# A minibinder against the strand surface of a DUF2314 protein

The binder covered a patch of β-strands and nearby loops on a DUF2314 domain-containing protein from the PVC group of bacteria. Hydrophobic side chains, including several prolines, made up much of the patch, and a lysine sat at one end.

Target sequence: MAESQSPVNPETDAPTAEAKQAALFKQFEKTLTNAEMTGQFTIVGKEVPPIKESYTIHSVKKMSQSDYWVFTARIKYGKKDITLPMPLQVKWAGNKPVIYLNNVTIPGLGTFSSYTVIDGDKYAGTWQHGDVGGHMFGTITPSRQKASAPKAE

Starting binder, 68 residues: MKDKEKVEKELEKYLNAPVQKEFVEEFKKEYKKLNKKERKKLIKKYFGSYDGFDVDELFDIFEKLLGN

A model of the two together, with the target as the first chain:
Amino acid sequence: MAESQSPVNPETDAPTAEAKQAALFKQFEKTLTNAEMTGQFTIVGKEVPPIKESYTIHSVKKMSQSDYWVFTARIKYGKKDITLPMPLQVKWAGNKPVIYLNNVTIPGLGTFSSYTVIDGDKYAGTWQHGDVGGHMFGTITPSRQKASAPKAE
Amino acid sequence: MKDKEKVEKELEKYLNAPVQKEFVEEFKKEYKKLNKKERKKLIKKYFGSYDGFDVDELFDIFEKLLGN
Repeated sequence: MAESQSPVNPETDAPTAEAKQAALFKQFEKTLTNAEMTGQFTIVGKEVPPIKESYTIHSVKKMSQSDYWVFTARIKYGKKDITLPMPLQVKWAGNKPVIYLNNVTIPGLGTFSSYTVIDGDKYAGTWQHGDVGGHMFGTITPSRQKASAPKAE
Repeated sequence: MKDKEKVEKELEKYLNAPVQKEFVEEFKKEYKKLNKKERKKLIKKYFGSYDGFDVDELFDIFEKLLGN
């Protein structure tokens, strides 16, 4: 690389740690606002093909007094189709967030653990439900708002 | 086939689970300040697609669980 002249005294100094964190949080929220996580999961110890999965994330908002973030998400699994807010811990490996789901009870589906890294438009991680677990992975894209039939009132 | 009692118990377990205690306390505080119409909007925001239950059905459940 040719030796470059660094900009001498740009109007702003390098971002502070707080400014870098705020930018990471804003990008994380943007990535997961109205987003669809589409992919597959495996079951360790089963010789079956990976199984399709999809999660729609409506919003992600950090709680003011902790490293917990409220993920408001729609979960479709089997015949279950629920939406609920899930406060989940998010830890950061440099600029990559890792979503911690530690023994979280999802109504009607049971208690799960999962540790999932987000890397741009990709996600990858593990899941556990009791003695059963595996891997999960896929892509993150903007959610298409689907026209839905109004429910009869 | 909707099962209101099943959903009530599921949501009761959710509202009492320790892992979301901080969020649930903030949710309850906000819920208590709101009128009926605003409560339905809050429920729709967080729970609006719950096993085919609409916001009115969920409102009845939350009124029972949170004690108006």

All structures and binding outcomes here were computed rather than measured, and they may be mistaken.

At the start, the binder's first helix set Glu10 against target Lys80 and Pro107, and Tyr14 against Leu84 and Pro85. Its second helix covered target Met63, Val70, Pro85 and Pro87. Its third helix and the following loop ran along target residues 80–85, making backbone hydrogen bonds.

A script chose two swaps per trial and applied them to the parent sequence, meaning the best design up to that point. Swaps always refer to binder residues.

## The second and third helices along the target strands

Trial 1 made Val24Gly and Tyr46His: predicted binding deteriorated versus the parent sequence. In the third helix, Tyr46 had rested on target Pro85 and shared a backbone hydrogen bond with Leu84. Histidine kept only the proline contact. Position 24 had no consistent target contact in either form, but glycine may have loosened the second helix, so either swap could have been responsible.

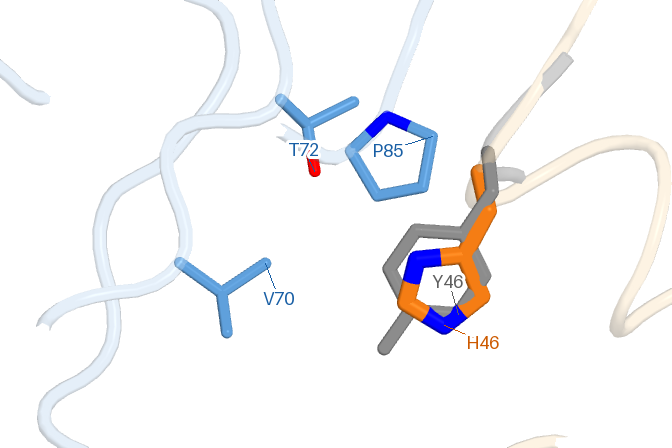
Tyr46His beside target Val70, Thr72 and Pro85, with the old side chain gray, the new one orange and target residues blue. In every panel, a dashed line is a polar contact in that particular model; the text follows the consensus of the predictions, so the two can differ.

In trial 2, with Glu10Asp and Tyr46Phe, predicted binding suffered badly. The variant could not be placed reliably on the target, leaving no new contacts to read. Aspartate shortened the side chain that had formed a salt bridge with target Lys80, while phenylalanine removed the tyrosine's hydroxyl. Their effects could not be separated.

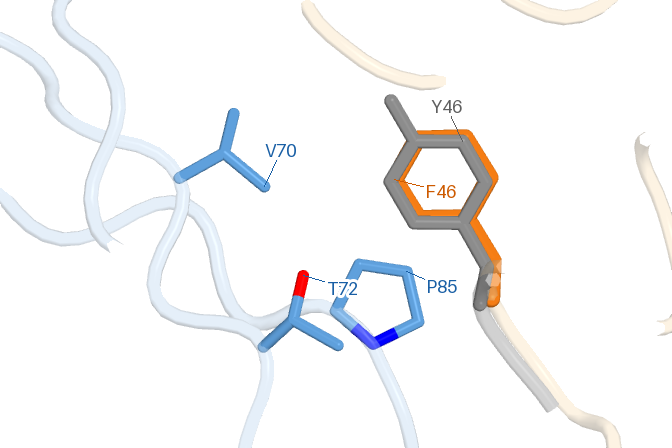
Tyr46Phe with target Val70, Thr72 and Pro85.

Trial 3 set Gln20Met and Lys45Phe against the parent sequence, and the variant held a large predicted advantage. Lys45, in the third helix, had only grazed target Thr72. Phenylalanine lay against His58, Ser59, Thr72 and tail residues 147–149, and its backbone hydrogen-bonded to His58. In the second helix, Met20 kept glutamine's contact with target Pro87, offering that nonpolar ring a greasier partner.

The binder also shifted. Its Val19 reached target Tyr68 and Pro87, and Glu22 bonded to the backbone of Ser64, while the Glu10 salt bridge and two proline contacts were lost. Added hydrophobic burial may explain the gain, though neither swap could claim it alone. Both were carried forward.

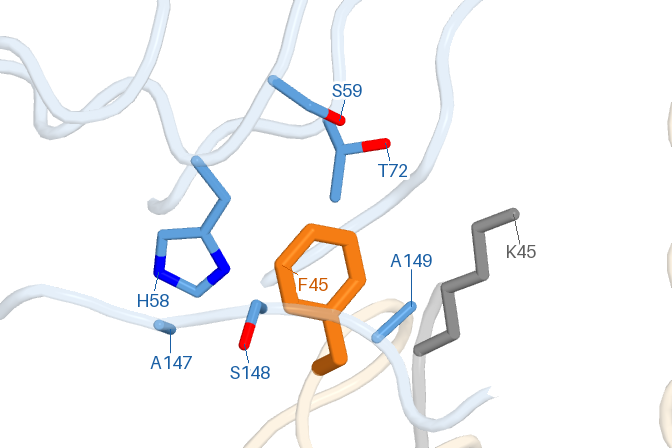
Lys45Phe with target His58, Ser59, Thr72 and residues 147–149.

For trial 4, our model estimated that Glu22Gln and Tyr46Val sharply diminished binding. Gln22 still touched target Met63 but gave up glutamate's hydrogen bonds to Ser64. Val46 kept the backbone bond to target Leu84 and the Pro85 contact but no longer reached Thr72. A small, branched side chain probably covered this surface less well than a ring, and new first-helix contacts around target Pro107 and Gly108 did not compensate.

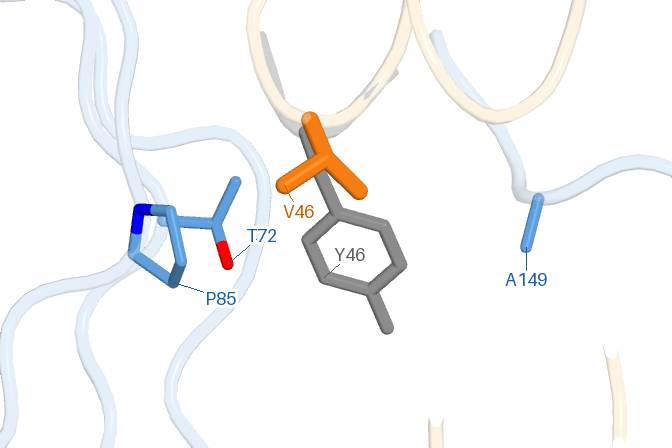
Tyr46Val with target Thr72, Pro85 and Ala149.

## The binder loop and the contacts near Met63

Trial 5 made Phe47Trp and Tyr50Glu: modelled binding fell below that of the parent sequence. Trp47, in the third helix, touched target Leu84 and Pro85 as phenylalanine had. In the loop, Tyr50 had covered target Ile82 and Leu84, whereas glutamate lay against Asp81 and bonded to it backbone to backbone. Binder Asp51 also lost its salt bridge to Lys80. Uncovering hydrophobic residues and bringing two acids together were plausible costs.

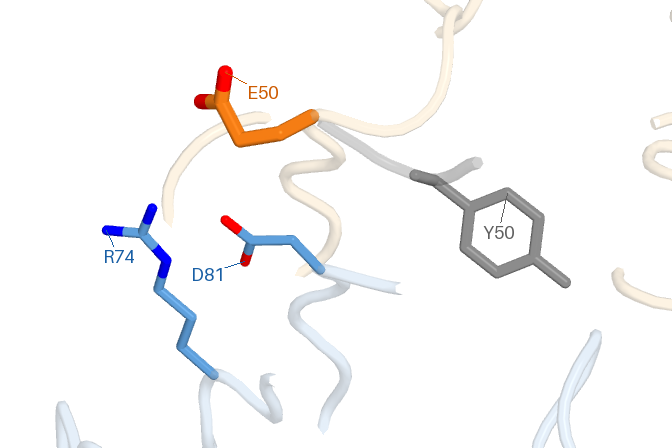
Tyr50Glu with target Arg74 and Asp81, the old binder laid onto the new pose.

With Glu22Leu and Asp51Pro in trial 6, predicted binding suffered. Leu22 retained the contact with target Met63 but not the bonds to Ser64. Pro51 leaned on target Ile82 in place of aspartate's salt bridge to Lys80, and binder Tyr50 came away from Leu84. Proline has neither a charge nor a backbone NH, so it may have suited this loop poorly.

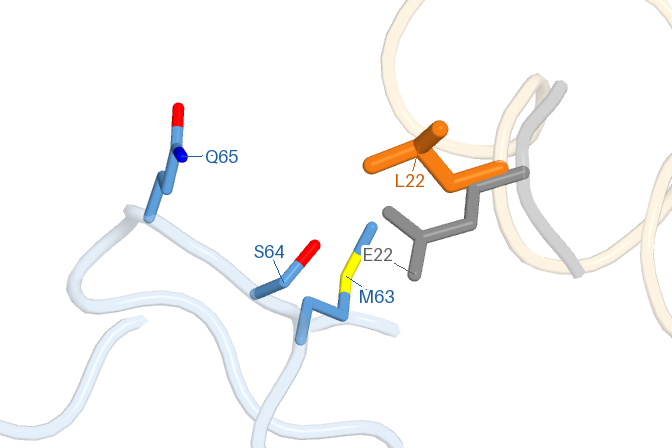
Glu22Leu with target Met63, Ser64 and Gln65.

Trial 7 compared Val19Leu and Glu22Ala with the parent sequence, and the predicted advantage went to the variant. In the second helix, the longer Leu19 kept target Pro87 and traded Tyr68 for the nonpolar Val104. Ala22 only brushed Met63, so the Ser64 bonds were evidently dispensable, and their loss alone was a poor explanation for trials 4 and 6.

Elsewhere, binder Glu10 regained its salt bridge to Lys80, Asp51 formed hydrogen bonds with the backbone of target Asp81, and several contacts with the target's tail disappeared. The pair may have seated the binder better along the strand. Both swaps were carried forward.

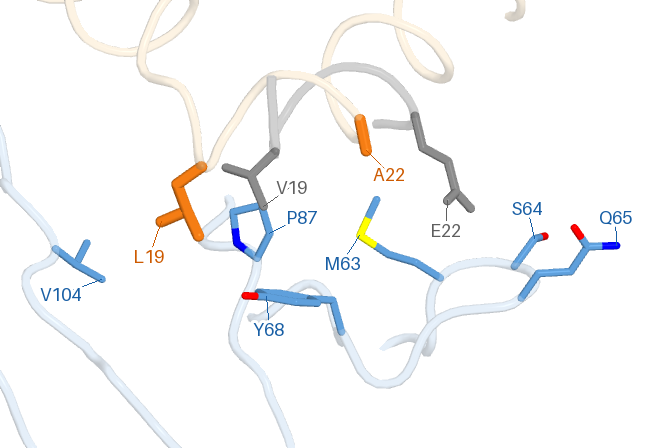
Val19Leu and Glu22Ala with target Met63, Ser64, Tyr68, Pro87 and Val104.

## Leu84, Pro87 and the margins of the patch

In trial 8, our model estimated that Tyr14Leu and Lys41Glu greatly diminished binding. No trustworthy pose emerged. Tyr14 had touched target Leu84 and Pro107 and hydrogen-bonded to the backbone of Pro85, something leucine's side chain cannot do. Lys41, in the third helix, had no lasting target contact, although its charge reversal could also have mattered.

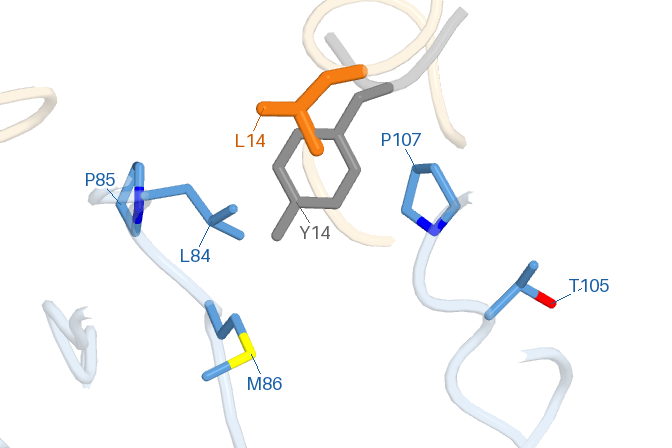
Tyr14Leu with target Leu84, Pro85, Met86 and Pro107.

Trial 9 made Phe45Lys and Ser49Gly: predicted binding held steady, and the parent sequence was retained. By then Phe45 only skimmed target Ser59 and Thr72, and lysine likewise skimmed Thr72. Gly49 kept just the Asp81 touch among serine's faint contacts, while binder Gly48 gained a backbone bond to Thr83. The phenylalanine from trial 3 therefore seemed unnecessary in this setting.

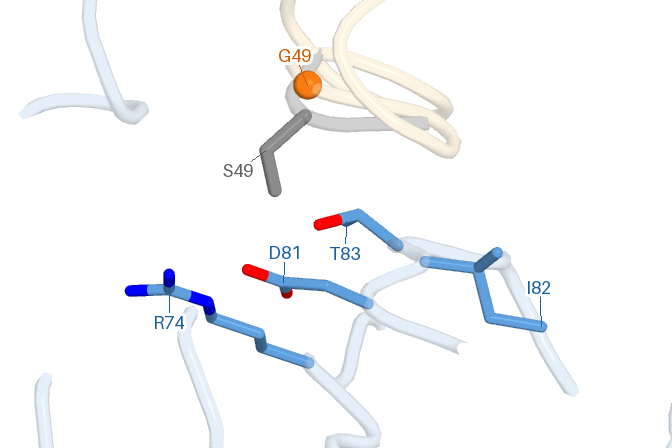
Ser49Gly with target Arg74, Asp81, Ile82 and Thr83.

With Tyr14Leu and Phe45Met in trial 10, predicted binding suffered heavily. Leu14 still met target Leu84 but lost Pro107 and the bond to Pro85. Binder Leu19 and Tyr50 also lost contact with Pro87 and Leu84, respectively. Met45 was as marginal as phenylalanine had been, and lysine had been tolerated there, so removing Tyr14 was the likelier cause.

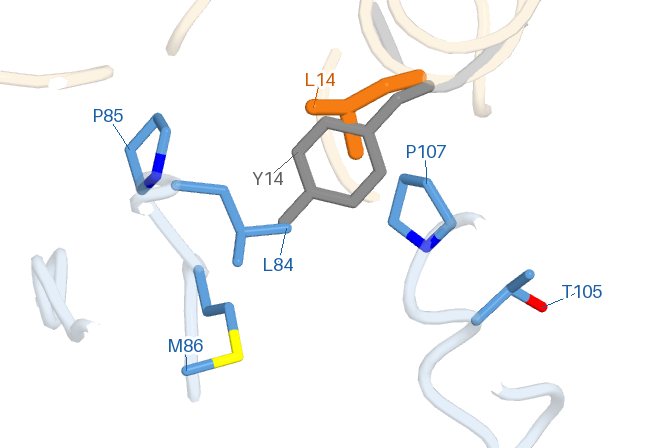
Tyr14Leu with target Leu84, Pro85, Thr105 and Pro107.

Trial 11 weighed Leu19Gln and Phe45Asn against the parent sequence, and the prediction was a tie that left the parent in place. Gln19 made only light contact with target Pro87, Val104 and Thr105, where leucine had sat firmly against the first two. Asn45 just grazed Thr72. Both positions apparently tolerated polar side chains, which cautions against crediting trial 7 to leucine's packing alone.

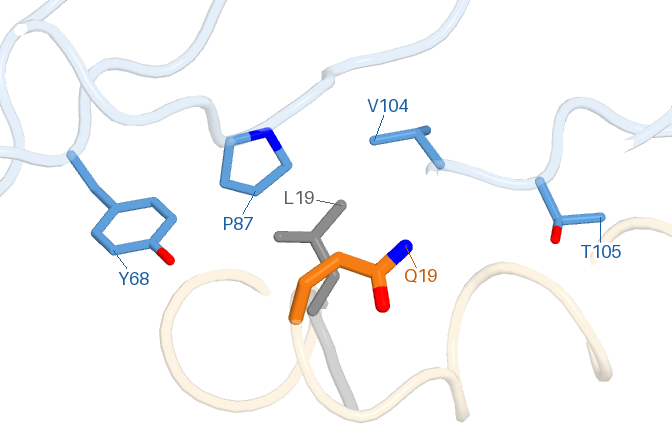
Leu19Gln with target Tyr68, Pro87, Val104 and Thr105.

For trial 12, our model estimated that Met20Gln and Glu26Trp strongly diminished binding. Gln20 still touched target Pro87. Trp26, also in the second helix, brushed Ala152 in the target's tail, where glutamate had made no regular contact. A few contacts appeared elsewhere, but binder Leu19 left Pro87 and Tyr50 left Leu84. The result was consistent with methionine having helped in trial 3, though the bulky tryptophan was an equally possible cause.

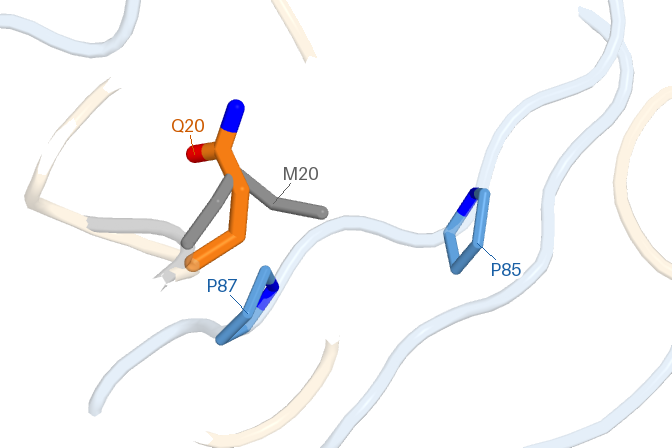
Met20Gln with target Pro85 and Pro87.

## The aromatic residues around Pro85

Trial 13 made Ala22Ile and Phe47Met: predicted binding deteriorated markedly versus the parent sequence. Ile22 made fuller contact with target Met63 than alanine had. However, Met47 only grazed target Thr83, Leu84 and Pro85, and binder Tyr50 lost Leu84. A flexible chain probably could not replace the broad face that phenylalanine had laid over Leu84 and Pro85.

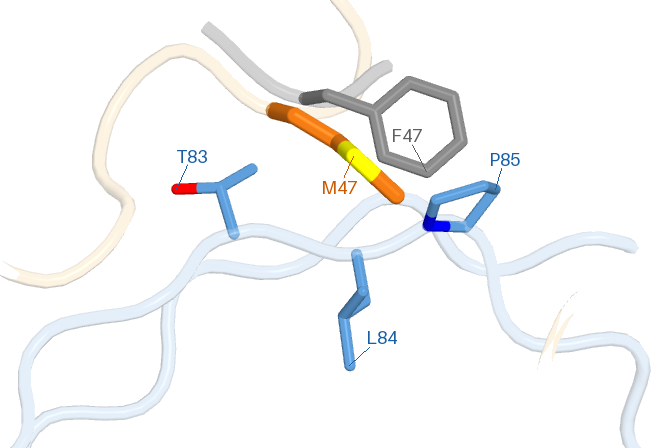
Phe47Met with target Thr83, Leu84 and Pro85.

With Leu42Ala and Tyr46Leu in trial 14, predicted binding suffered. Leu46 stayed on target Pro85 but lost tyrosine's contact with Thr72, as valine had. Position 42, in the same helix, made no persistent target contact before or after, although trimming it could have affected the binder's own packing.

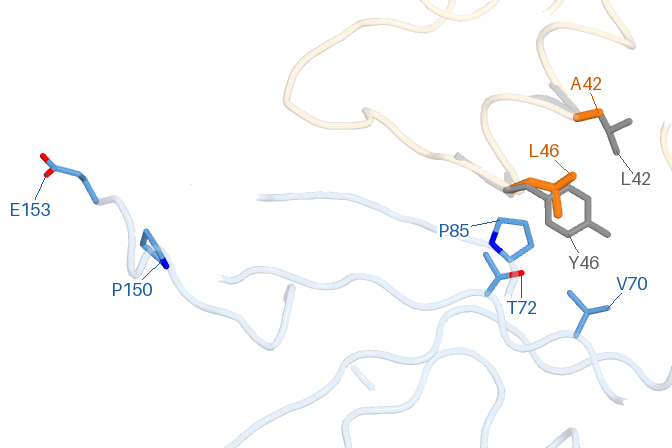
Tyr46Leu and Leu42Ala with target Val70, Thr72, Pro85, Pro150 and Glu153.

Trial 15 tested Met20Leu and Tyr46Phe against the parent sequence, which kept a wide predicted advantage. Leu20 still met target Pro87, and Phe46 still met Thr72 and Pro85. Only binder Leu19 lost a contact, with Pro87, so the contacts did little to explain so large a drop. Together with trial 2, the result hinted that a ring alone was insufficient at position 46, but Tyr46Phe was never tried by itself.

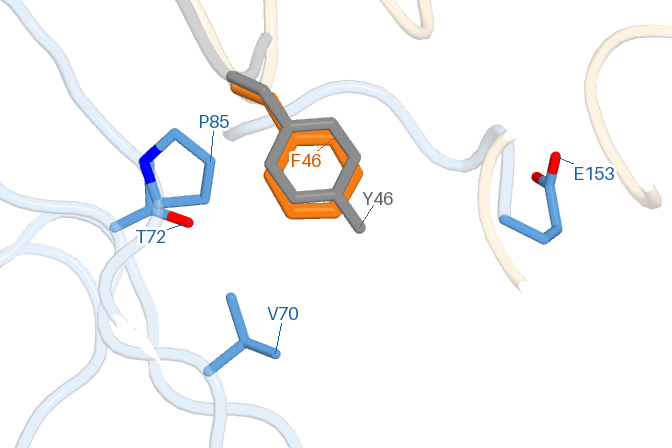
Tyr46Phe with target Val70, Thr72, Pro85 and Glu153.

In trial 16, our model estimated that Leu19Tyr and Phe47Val substantially diminished binding. Tyr19 kept target Val104 and hydrogen-bonded to the backbone of Thr105, but left Pro87. Val47 lost Leu84 and made only glancing contact with Thr83 and Pro85, and binder Asp51 lay less closely against Lys80. As in trial 13, losing the ring at position 47 probably left the hydrophobic strand poorly covered.

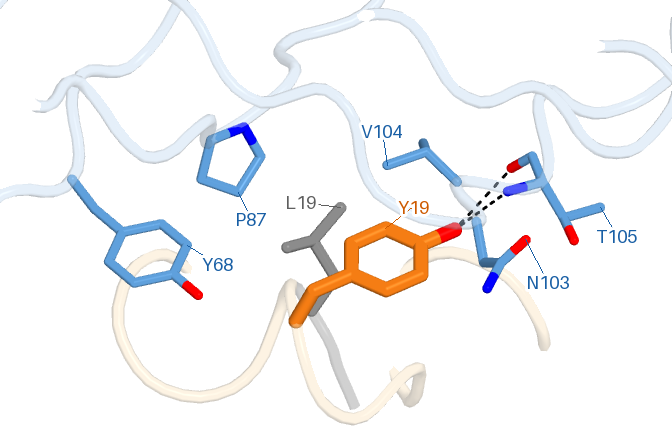
Leu19Tyr with target Tyr68, Pro87, Val104 and Thr105.

## The Lys80 end of the strand

Trial 17 made Lys41Tyr and Ser49Tyr: modelled binding fell far below that of the parent sequence. The variant had no dependable pose. Ser49 had sat in light contact with target Arg74 and residues 81–83, and glycine had been tolerated there, so tyrosine may have been too bulky. Lys41 had made no stable contact, but its replacement could not be ruled out.

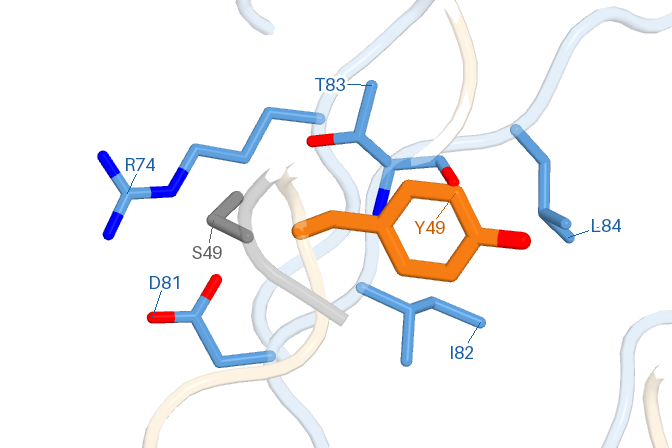
Ser49Tyr with target Arg74 and residues 81–84, the variant laid onto the earlier design's pose.

With Glu30Ile and Tyr50Phe in trial 18, predicted binding suffered severely. Ile30, in the second helix, added only a faint touch on target Ala152. Phe50 kept Ile82 but exchanged Leu84 for Pro107. Binder Glu10 lost Pro107, and Asp51 lost its packing against Lys80 and a hydrogen bond to Asp81. Removing the hydroxyl may have let the ring move and unsettled its neighbours.

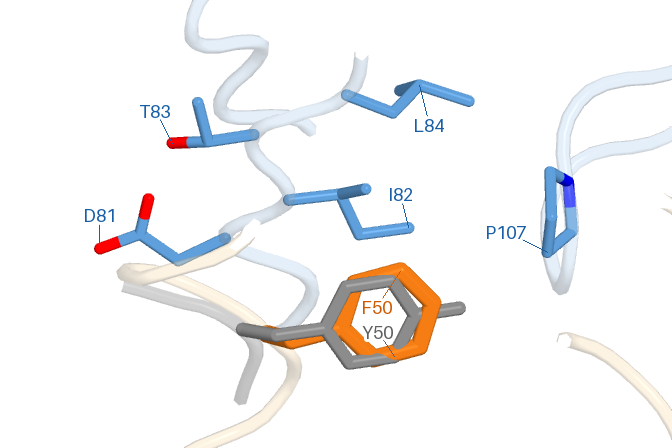
Tyr50Phe with target Ile82, Leu84 and Pro107.

Trial 19 set Glu10Asp and Tyr14Met against the parent sequence, and the predicted advantage lay heavily with the parent. Asp10 lost both target Lys80 and Pro107, presumably because it was too short. Met14 still touched Leu84 and Pro107 but could not hydrogen-bond to Pro85. Binder Phe47 and Tyr50 also came off Leu84, suggesting that the first helix had helped hold the neighbouring aromatics in place.

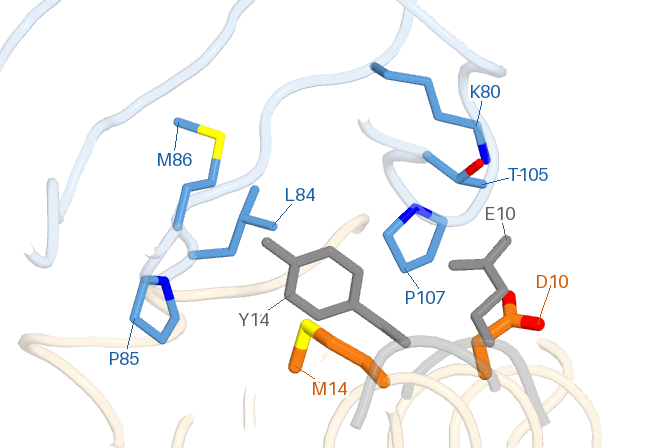
Tyr14Met and Glu10Asp with target Lys80, Leu84, Pro85 and Pro107.

## The whole interface

The best design was the one from trial 7, carrying Val19Leu, Gln20Met, Glu22Ala and Lys45Phe. It was predicted to bind far better than the starting binder, and its interface was modelled with confidence.

Final binder: MKDKEKVEKELEKYLNAPLMKAFVEEFKKEYKKLNKKERKKLIKFYFGSYDGFDVDELFDIFEKLLGN

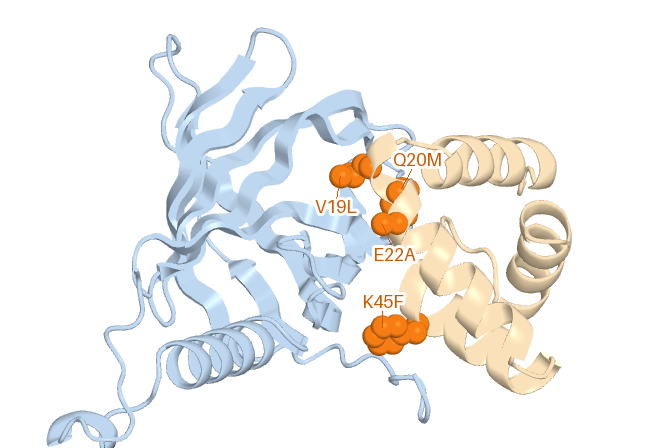
The final complex, with the target pale blue, the binder pale orange and side chains that differ from the start shown as orange spheres.

Because swaps came in pairs, preferences at single positions remain inferences. The predictions favored aromatic cover for target Ile82, Leu84 and Pro85. Binder Tyr14 supplied a ring and a hydrogen bond to the Pro85 backbone, Tyr46 spanned Thr72 and Pro85, Phe47 covered Leu84 and Pro85, and Tyr50 covered Ile82 and Leu84. Phe23, which was never varied, lay on Val70 and Pro85.

Around that core, the predictions favored two acids at target Lys80: Glu10 with its full reach, and Asp51, which also bonded to the Asp81 backbone. They favored methionine at binder position 20 beside Pro87, leucine or glutamine at 19, alanine at 22 and a small residue at 49. Position 45 accepted varied chemistry.

The predictions argued against shortening Glu10, putting proline at 51 or bulk at 49, and replacing Tyr14, Tyr46, Phe47 or Tyr50, even with another aromatic residue.